The starting design is a 90-residue minibinder that lays a β-sheet and its neighboring loops against a bacterial CMP-N-acetylneuraminic acid synthetase. All structures and outcomes here come from a predictive model rather than measurement, so real binding may differ.

Target sequence: MKPLVVIPARAGSKGILRKNIKMLGGKPLIQYTIEAARNVFKDEVICISTDDLEIKSMVESLGLAVPFLRPKHLASDTAGTYDVLIHAIESYENQGYCADTLILLQATSPFRKSQHIKEALKLFDLGCEMVVSVKETKSNPYYVLREENEEGWLIKSKESKFIRRQDCPKVYELNGAVYIMNIKELKLRPPHEFTKVRKYEMDEMSSHDIDSEFDWVMAENFKEKLF

Starting design: SKELLKAQIKAGMERHAELPDPKEVVGFEYIDPKSGEKFFIIAEMQKRKNKDGELVTVLAVYIYTPSLKGKPILAVITKKGNITVKLNKN

Predicted structure:
Amino acid sequence: MKPLVVIPARAGSKGILRKNIKMLGGKPLIQYTIEAARNVFKDEVICISTDDLEIKSMVESLGLAVPFLRPKHLASDTAGTYDVLIHAIESYENQGYCADTLILLQATSPFRKSQHIKEALKLFDLGCEMVVSVKETKSNPYYVLREENEEGWLIKSKESKFIRRQDCPKVYELNGAVYIMNIKELKLRPPHEFTKVRKYEMDEMSSHDIDSEFDWVMAENFKEKLF
Amino acid sequence: SKELLKAQIKAGMERHAELPDPKEVVGFEYIDPKSGEKFFIIAEMQKRKNKDGELVTVLAVYIYTPSLKGKPILAVITKKGNITVKLNKN
Repeated sequence: MKPLVVIPARAGSKGILRKNIKMLGGKPLIQYTIEAARNVFKDEVICISTDDLEIKSMVESLGLAVPFLRPKHLASDTAGTYDVLIHAIESYENQGYCADTLILLQATSPFRKSQHIKEALKLFDLGCEMVVSVKETKSNPYYVLREENEEGWLIKSKESKFIRRQDCPKVYELNGAVYIMNIKELKLRPPHEFTKVRKYEMDEMSSHDIDSEFDWVMAENFKEKLF
Repeated sequence: SKELLKAQIKAGMERHAELPDPKEVVGFEYIDPKSGEKFFIIAEMQKRKNKDGELVTVLAVYIYTPSLKGKPILAVITKKGNITVKLNKN
């Protein structure tokens, strides 16, 4: 396996100002993801994709090189994650490293540890397009989720004949913590078109994703689990 | 030395001209003009318990350089300007 680890971090965070360097449990948020990656992979294959010179300086102060910046057109609110990943792959290929496996780790999942990355890697092989981390959710589209139709009435999000909750299929929510992708397939199409996808299941606490101030407050209550 | 560290913290903060508010963090690079050593400084207002058990608002300043391997020096600055320096072991 020839891995490339990508940790996206842009300057223009919405919601929480300077989220990547904000202190959680005595470390800046992004440091948790960097440490999880460094416990599994060599520094040379860990790419911090950022457009922000301050984030670059922060990462370099941890002893991790950031040899190139993300182009500005890939740092906008409208830039797709897919283009960011392709840019990282091509940047490493231009420097002589042709990776076969991309590991995407989001800094907003500070409770995803190196063990979660290692366990997810065991599920990945070349016959698989992606292994993606998930949590089981009670938000079941066959039972509890509703949508408003054009007439203003609530209807089920997904039609089914299931009457009892225990008869419904289990459903899983992507938690954003770990994506392991076949680079050959990724060069052909974006991940939302992948069909050979395996799940890696994580518990609720390790799946915690930080987007809002509420999520941050919850994370501070879980900080003992960060160590 | 503790006095030299305090002077460098003050110089770094003055260079940026902004103090963080309670919902913000300030991060900036500082380059020691004598040694050329690069530091990254994170400053944040935090609530911490004092020795009497009361929650007080302090300025927490975390100082990183590659030789510290992600374990910053912490300086806690009170409203009166007192500075306590701690090594962050975790």

The binder's F40, I42, Y62 and Y64 cover a largely nonpolar patch formed by target M23, P28, M58 and L62. On one side, binder E24 and V25 meet the target between L17 and K22, while binder E44 forms a salt bridge with target K22 and a hydrogen bond to the backbone of target M23. Elsewhere, binder E29 hydrogen-bonds to target S57, binder P66 rests against target S61 and G63, and the backbone of binder G70 hydrogen-bonds to target Q31.

Every replacement is made in the binder. Each variant is built on, and compared with, the working design, meaning the best so far.

## Variant 1

What happens with V25S, G27L and Y62L?

Prediction: The variant ranks far lower, and the model cannot place it reliably. The binder's loop residue V25 normally nestles against target R18, I21 and K22, and its strand residue Y62 against target M23. Serine and leucine offer less nonpolar surface there. Leucine at 27 also adds bulk where glycine only grazes target I21 and E54.

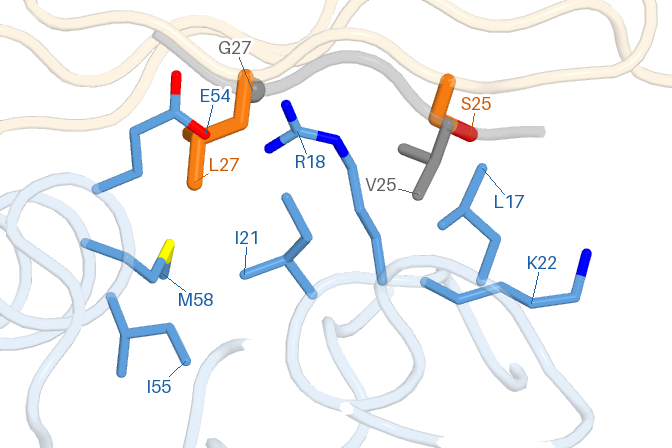
V25S and G27L overlaid on the earlier pose near target R18, I21, K22 and E54, with old side chains gray, new ones orange and target residues blue. Dashes in these pictures mark polar contacts in a single prediction; the text counts only contacts that most of the models share.

## Variant 2

How does the pair D21N and Q46E fare?

Prediction: It is predicted to bind more tightly and becomes the working design. Binder position 21, in a loop, has no lasting target contact before or after, and position 46, in the second strand, only brushes target M23 either way. A negative charge effectively moves between them, but the contacts do not explain the gain.

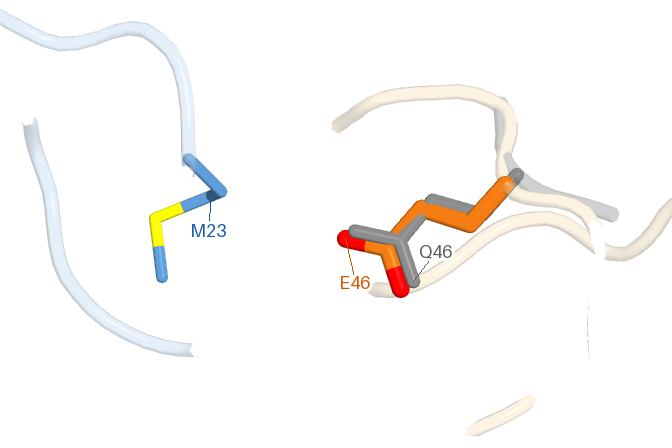
Q46E beside target M23.

## Variant 3

What follows from V25T, V26A and G70E?

Prediction: The calculation strongly disfavors this variant. Binder T25 keeps target I21 and K22 but loses R18, and binder A26 gives up a faint contact with target I21. The new E70 retains the backbone hydrogen bond, lies against target Q31, E35 and L62, and forms a salt bridge with target R38. However, its closeness to the like-charged E35 may offset those gains, and binder P66 loses target G63.

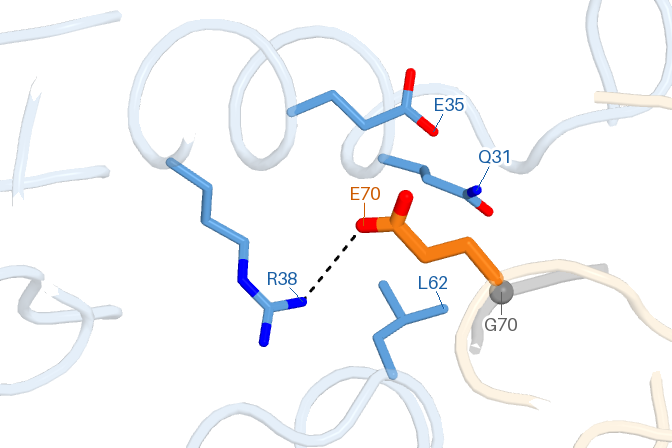
G70E among target Q31, E35, R38 and L62.

## Variant 4

What is the effect of the strand replacements G27V, E44S and Y64L?

Prediction: Binding is predicted to be much weaker, with no dependable docking. Serine is probably too short to reach the backbone of target M23 as binder E44 does. Leucine cannot reproduce the broad ring that binder Y64 sets against target P28, M58 and L62, and valine may crowd position 27.

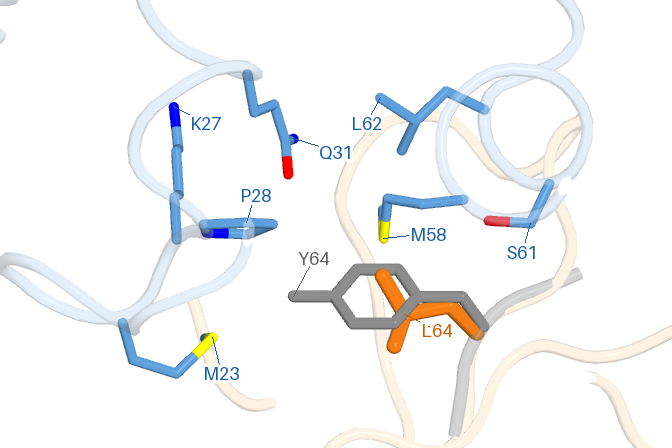
Y64L overlaid on the earlier pose near target P28, M58 and L62.

## Variant 5

Where do E24I, F40Y and E44G leave the design?

Prediction: It ranks far lower, and its placement becomes uncertain. Glycine removes the binder side chain that bonds to target M23. Tyrosine adds a hydroxyl to the ring lying on target E54, S57 and M58, while isoleucine alters the loop residue facing target L17. Their effects cannot be separated.

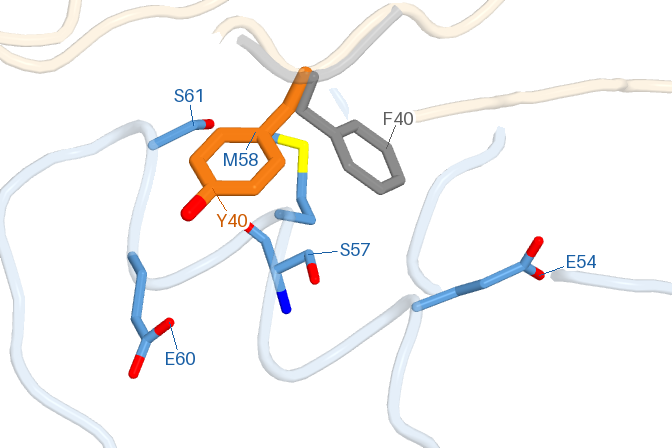
F40Y overlaid on the earlier pose near target E54, S57 and M58.

## Variant 6

What do R15A, Y64F and N90Q do together?

Prediction: They are heavily disfavored, leaving no trustworthy model of the complex. Binder Y64 loses only its hydroxyl, and the terminal N90 has no regular target contact. Binder R15, in the helix, merely skims target E54, though alanine removes a charge that could attract it. These contacts do not readily explain so large a drop.

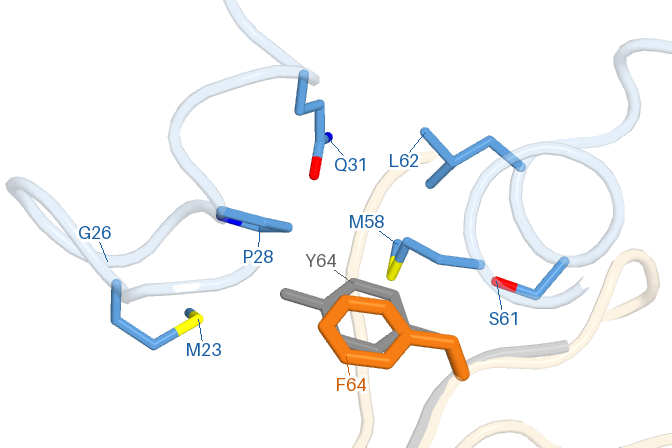
Y64F overlaid on the earlier pose near target P28, Q31, M58 and L62.

## Variant 7

How does the design respond to F40L and N90D?

Prediction: It is expected to bind far more weakly and finds no settled position. Since binder N90 lies outside the regular contacts, suspicion falls on position 40. Leucine remains hydrophobic but lacks the flat face that phenylalanine presents to the target helix at E54, S57 and M58.

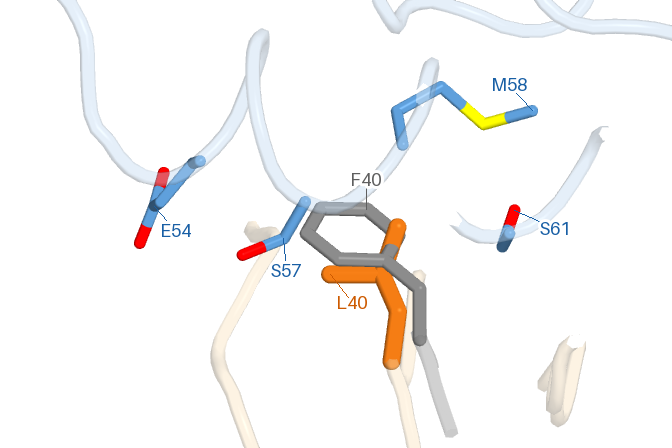
F40L with target E54, S57, M58 and S61.

## Variant 8

What comes of V25A, F28L and Y64I?

Prediction: The variant falls far down the ranking. Binder A25 reaches only target I21, and binder L28 loses a slight contact with target E54. Binder I64 touches target P28 and S61 but no longer M58 or L62. Binder F40 gains a backbone hydrogen bond to target S61 and binder I42 reaches target I21, yet these apparently cannot repay the lost nonpolar coverage.

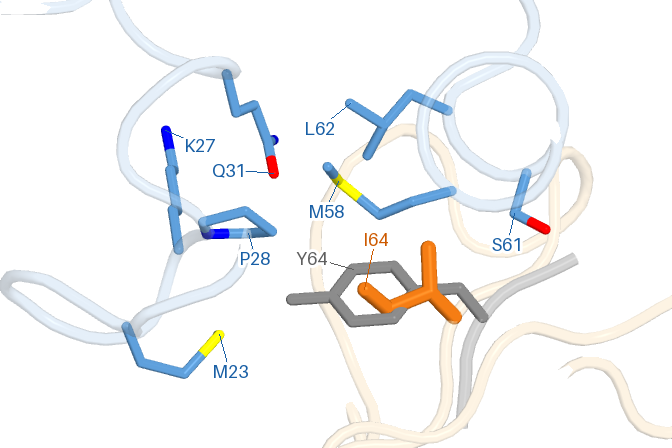
Y64I with target P28, M58, S61 and L62.

## Variant 9

What is the outcome of F40V, E44L and N88E?

Prediction: Much weaker binding is computed, and the binder's location is unresolved. Valine shrinks the binder's cover over target S57 and M58, and leucine has no side-chain group to hydrogen-bond with target M23. Binder N88, in the last strand, has no persistent contact to lose.

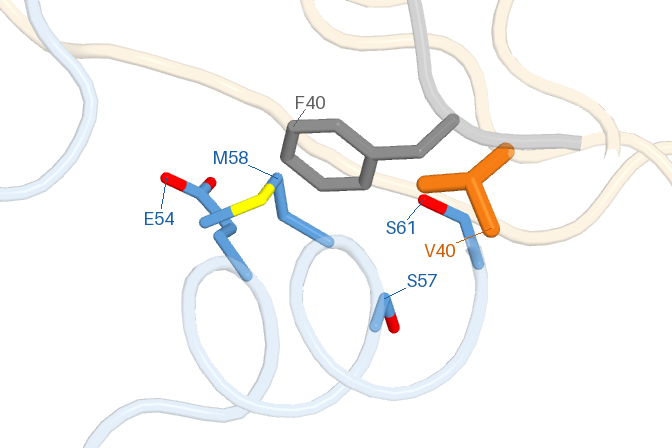
F40V with target E54, S57 and M58.

## Variant 10

What happens when F40Y is paired with E44D?

Prediction: The pair is strongly disfavored, and no reliable arrangement emerges. Both replacements are conservative: the binder's ring over target M58 gains a hydroxyl, and its acid at 44 loses a methylene group. That shortening may put target M23 out of reach.

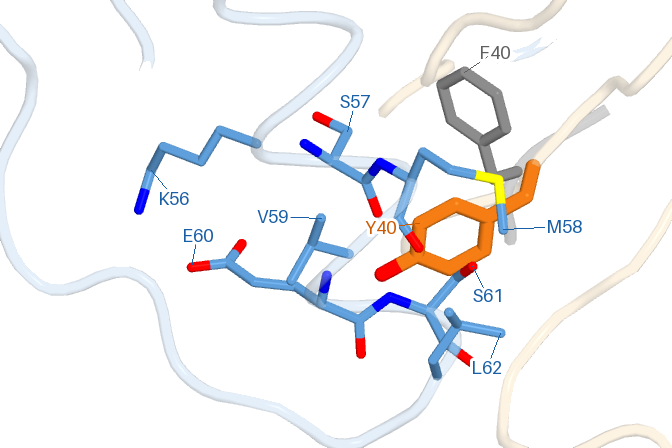
F40Y overlaid on the earlier pose near target S57, M58, E60 and S61.

## Variant 11

How do E44D and Y62I fare together?

Prediction: This variant ranks much lower and cannot be docked with confidence. The binder's E44 and Y62 meet target M23 from neighboring strands. Shortening both plausibly leaves that methionine poorly covered, even though one position stays acidic and the other hydrophobic.

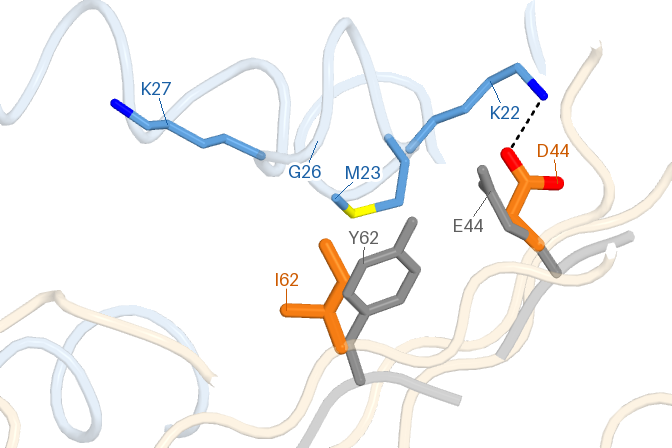
E44D and Y62I near target K22 and M23.

## Variant 12

What is the effect of the loop replacements G70H and N90W?

Prediction: Modelled binding is far weaker, with no clear placement. Binder G70 approaches target Q31 through its backbone, so a histidine ring may crowd that spot or strain the loop. Tryptophan also adds considerable bulk at the binder's previously unengaged terminus.

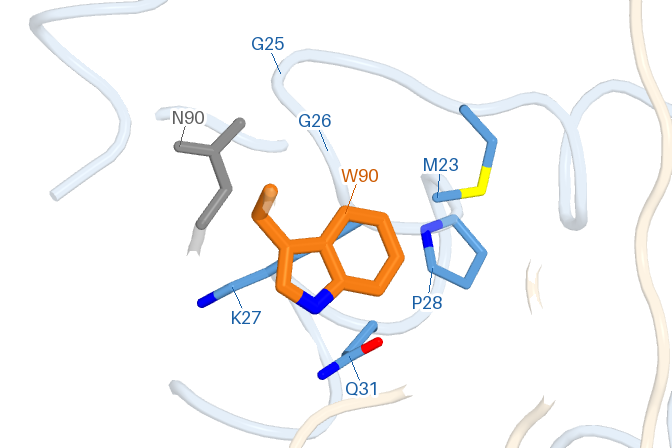
N90W overlaid on the earlier pose near target G25, G26, K27 and P28.

## Variant 13

What follows from the strand replacements E29M and E46R?

Prediction: The calculation disfavors them by a wide margin. Binder M29 loses glutamate's hydrogen bond to target S57 and now only grazes it. Binder R46 loses a light touch on target M23, and binder P66 parts from target G63. Removing two acids and adding a base may also suit the target's nearby R18 and K22 poorly.

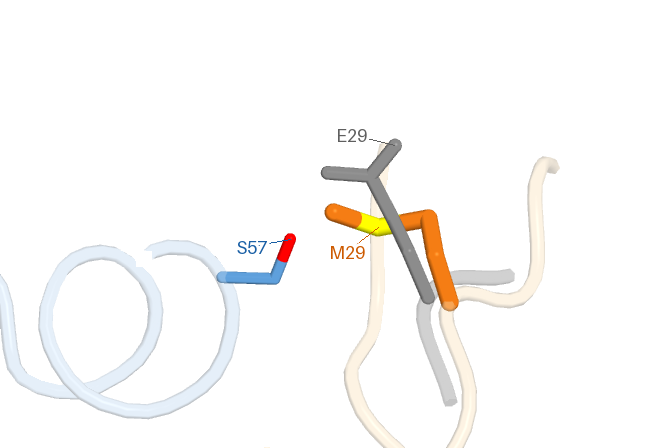
E29M beside target S57.

## Variant 14

Where do E24D, E44D and N88S rank?

Prediction: They rank far below the working design. Binder D24 no longer reaches target L17, binder D44 loses both the hydrogen bond and the side-chain contact with target M23, and position 88 remains unengaged. Both charges are preserved, suggesting that glutamate's length matters at one or both sites.

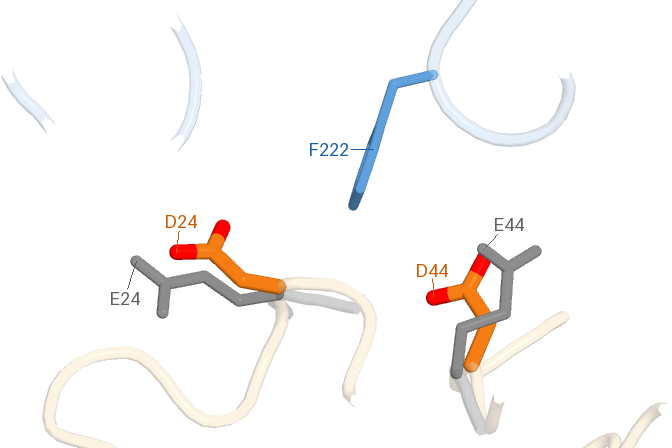
E44D and E24D, with the old binder overlaid on the new pose and target F222 drawn.

## Variant 15

What do F28H, F40Y and Y64M do?

Prediction: The variant is predicted to bind more weakly. Binder Y40 retains target E54, S57 and M58, so tyrosine can fit here, which points toward position 44 in variants 5 and 10. Binder M64 keeps target P28 and L62 but loses M58, and binder I42 loses target P28. Binder H28 drops a faint contact with target E54, while binder E29 approaches the like-charged target E60. Thinner packing and repulsion may both contribute.

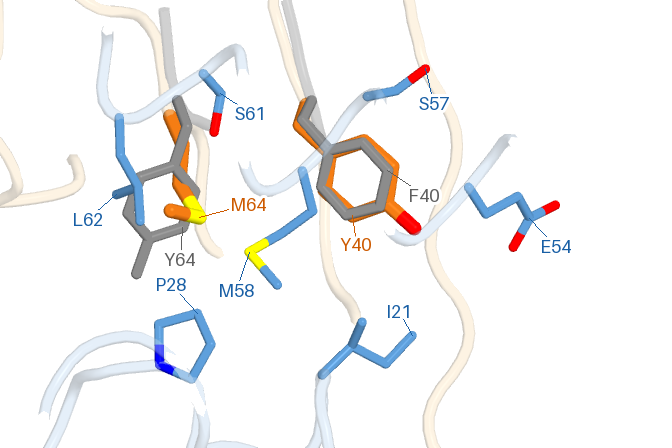
Y64M and F40Y with target P28, E54, S57, M58 and L62.

## Variant 16

How does the design respond to F40R and T65N?

Prediction: It ranks much lower, and the model is unsure where it sits. Arginine could in principle pair with target E54, but it also brings a charge onto target M58 in place of a nonpolar ring. That seems the likelier cost, since the binder's loop residue T65 only skims target S61.

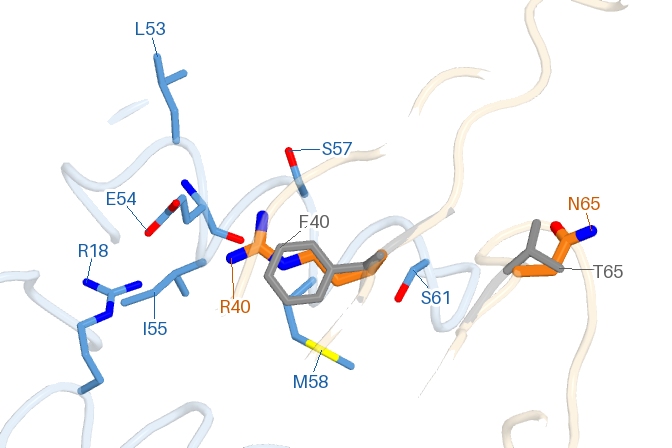
F40R and T65N overlaid on the earlier pose near target E54, S57, M58 and S61.

## Variant 17

What comes of Q8M, L59N and P72S?

Prediction: The calculation favors this variant, which becomes the working design. The binder positions lie in the helix, third strand and fourth strand, respectively, and none has a lasting target contact before or after. They may adjust the binder's own fold, but the contacts offer no explanation.

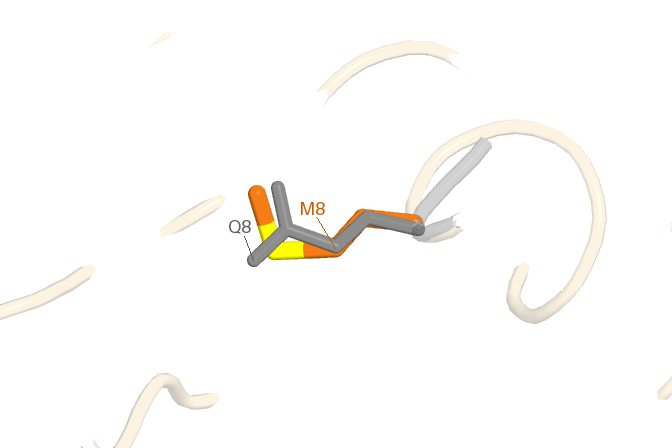
Q8M, with no target residue close enough to be drawn.

## Variant 18

What is the outcome of E29P, F40K and E44D?

Prediction: Far weaker binding is expected, with no dependable placement. Proline removes a backbone hydrogen-bond donor from the binder strand facing target S57, lysine puts a charge where phenylalanine covers target M58, and aspartate shortens the side chain resting on target M23. Any of these could contribute.

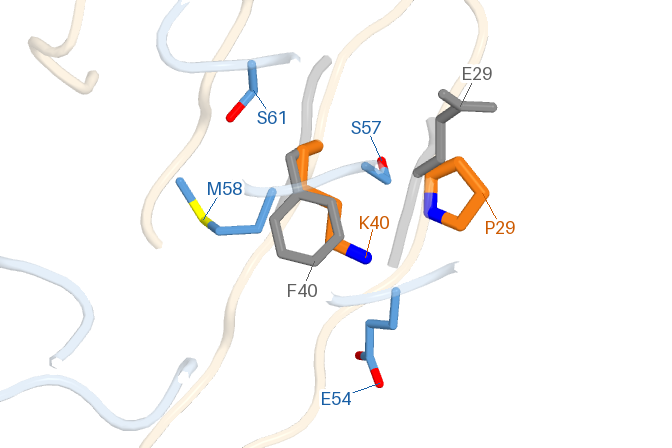
F40K and E29P near target E54, S57, M58 and S61.

## The final design

Variant 17 is the best overall and ranks far above the starting design. It carries D21N and Q46E together with Q8M, L59N and P72S.

Final design: SKELLKAMIKAGMERHAELPNPKEVVGFEYIDPKSGEKFFIIAEMEKRKNKDGELVTVNAVYIYTPSLKGKSILAVITKKGNITVKLNKN

Its interface is confidently predicted and keeps the original nonpolar contacts. Binder R15 now forms a salt bridge with target E54, and binder N88 hydrogen-bonds to the backbone of target G26. Binder E29 and E44 still lie against target S57 and M23, but without their starting hydrogen bonds or the salt bridge to target K22.

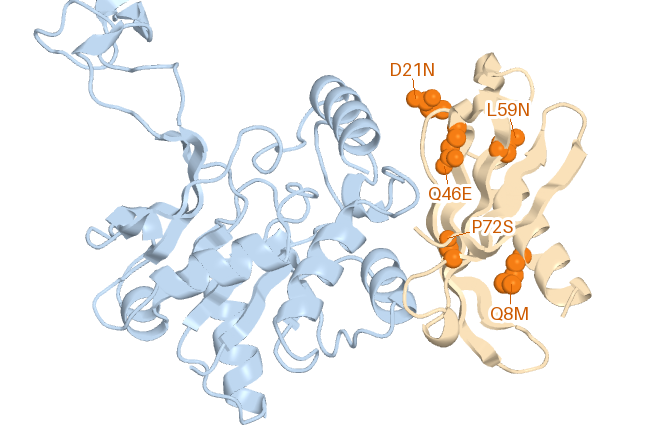
The whole final complex, with the target pale blue, the binder pale orange and side chains that differ from the start as orange spheres.

## What this target wants

The predictions favor broad nonpolar coverage of target M23, P28, M58 and L62, supplied by aromatic side chains at binder positions 40, 62 and 64 and isoleucine at 42. Around this core, they favor valine at binder 25 against target R18, I21 and K22, full-length glutamates at binder 24, 29 and 44, glycines at 27 and 70, and proline at 66. Binder R15 and N88 add polar contacts.

The calculation disfavors variants that shorten binder E44 or V25, trade the aromatic rings for aliphatic side chains, put a positive charge at 40 or enlarge the glycines. Because replacements always come in groups, these preferences are inferences. The predicted gains come from leaving the main contact residues intact and changing positions that touch the target lightly or not at all.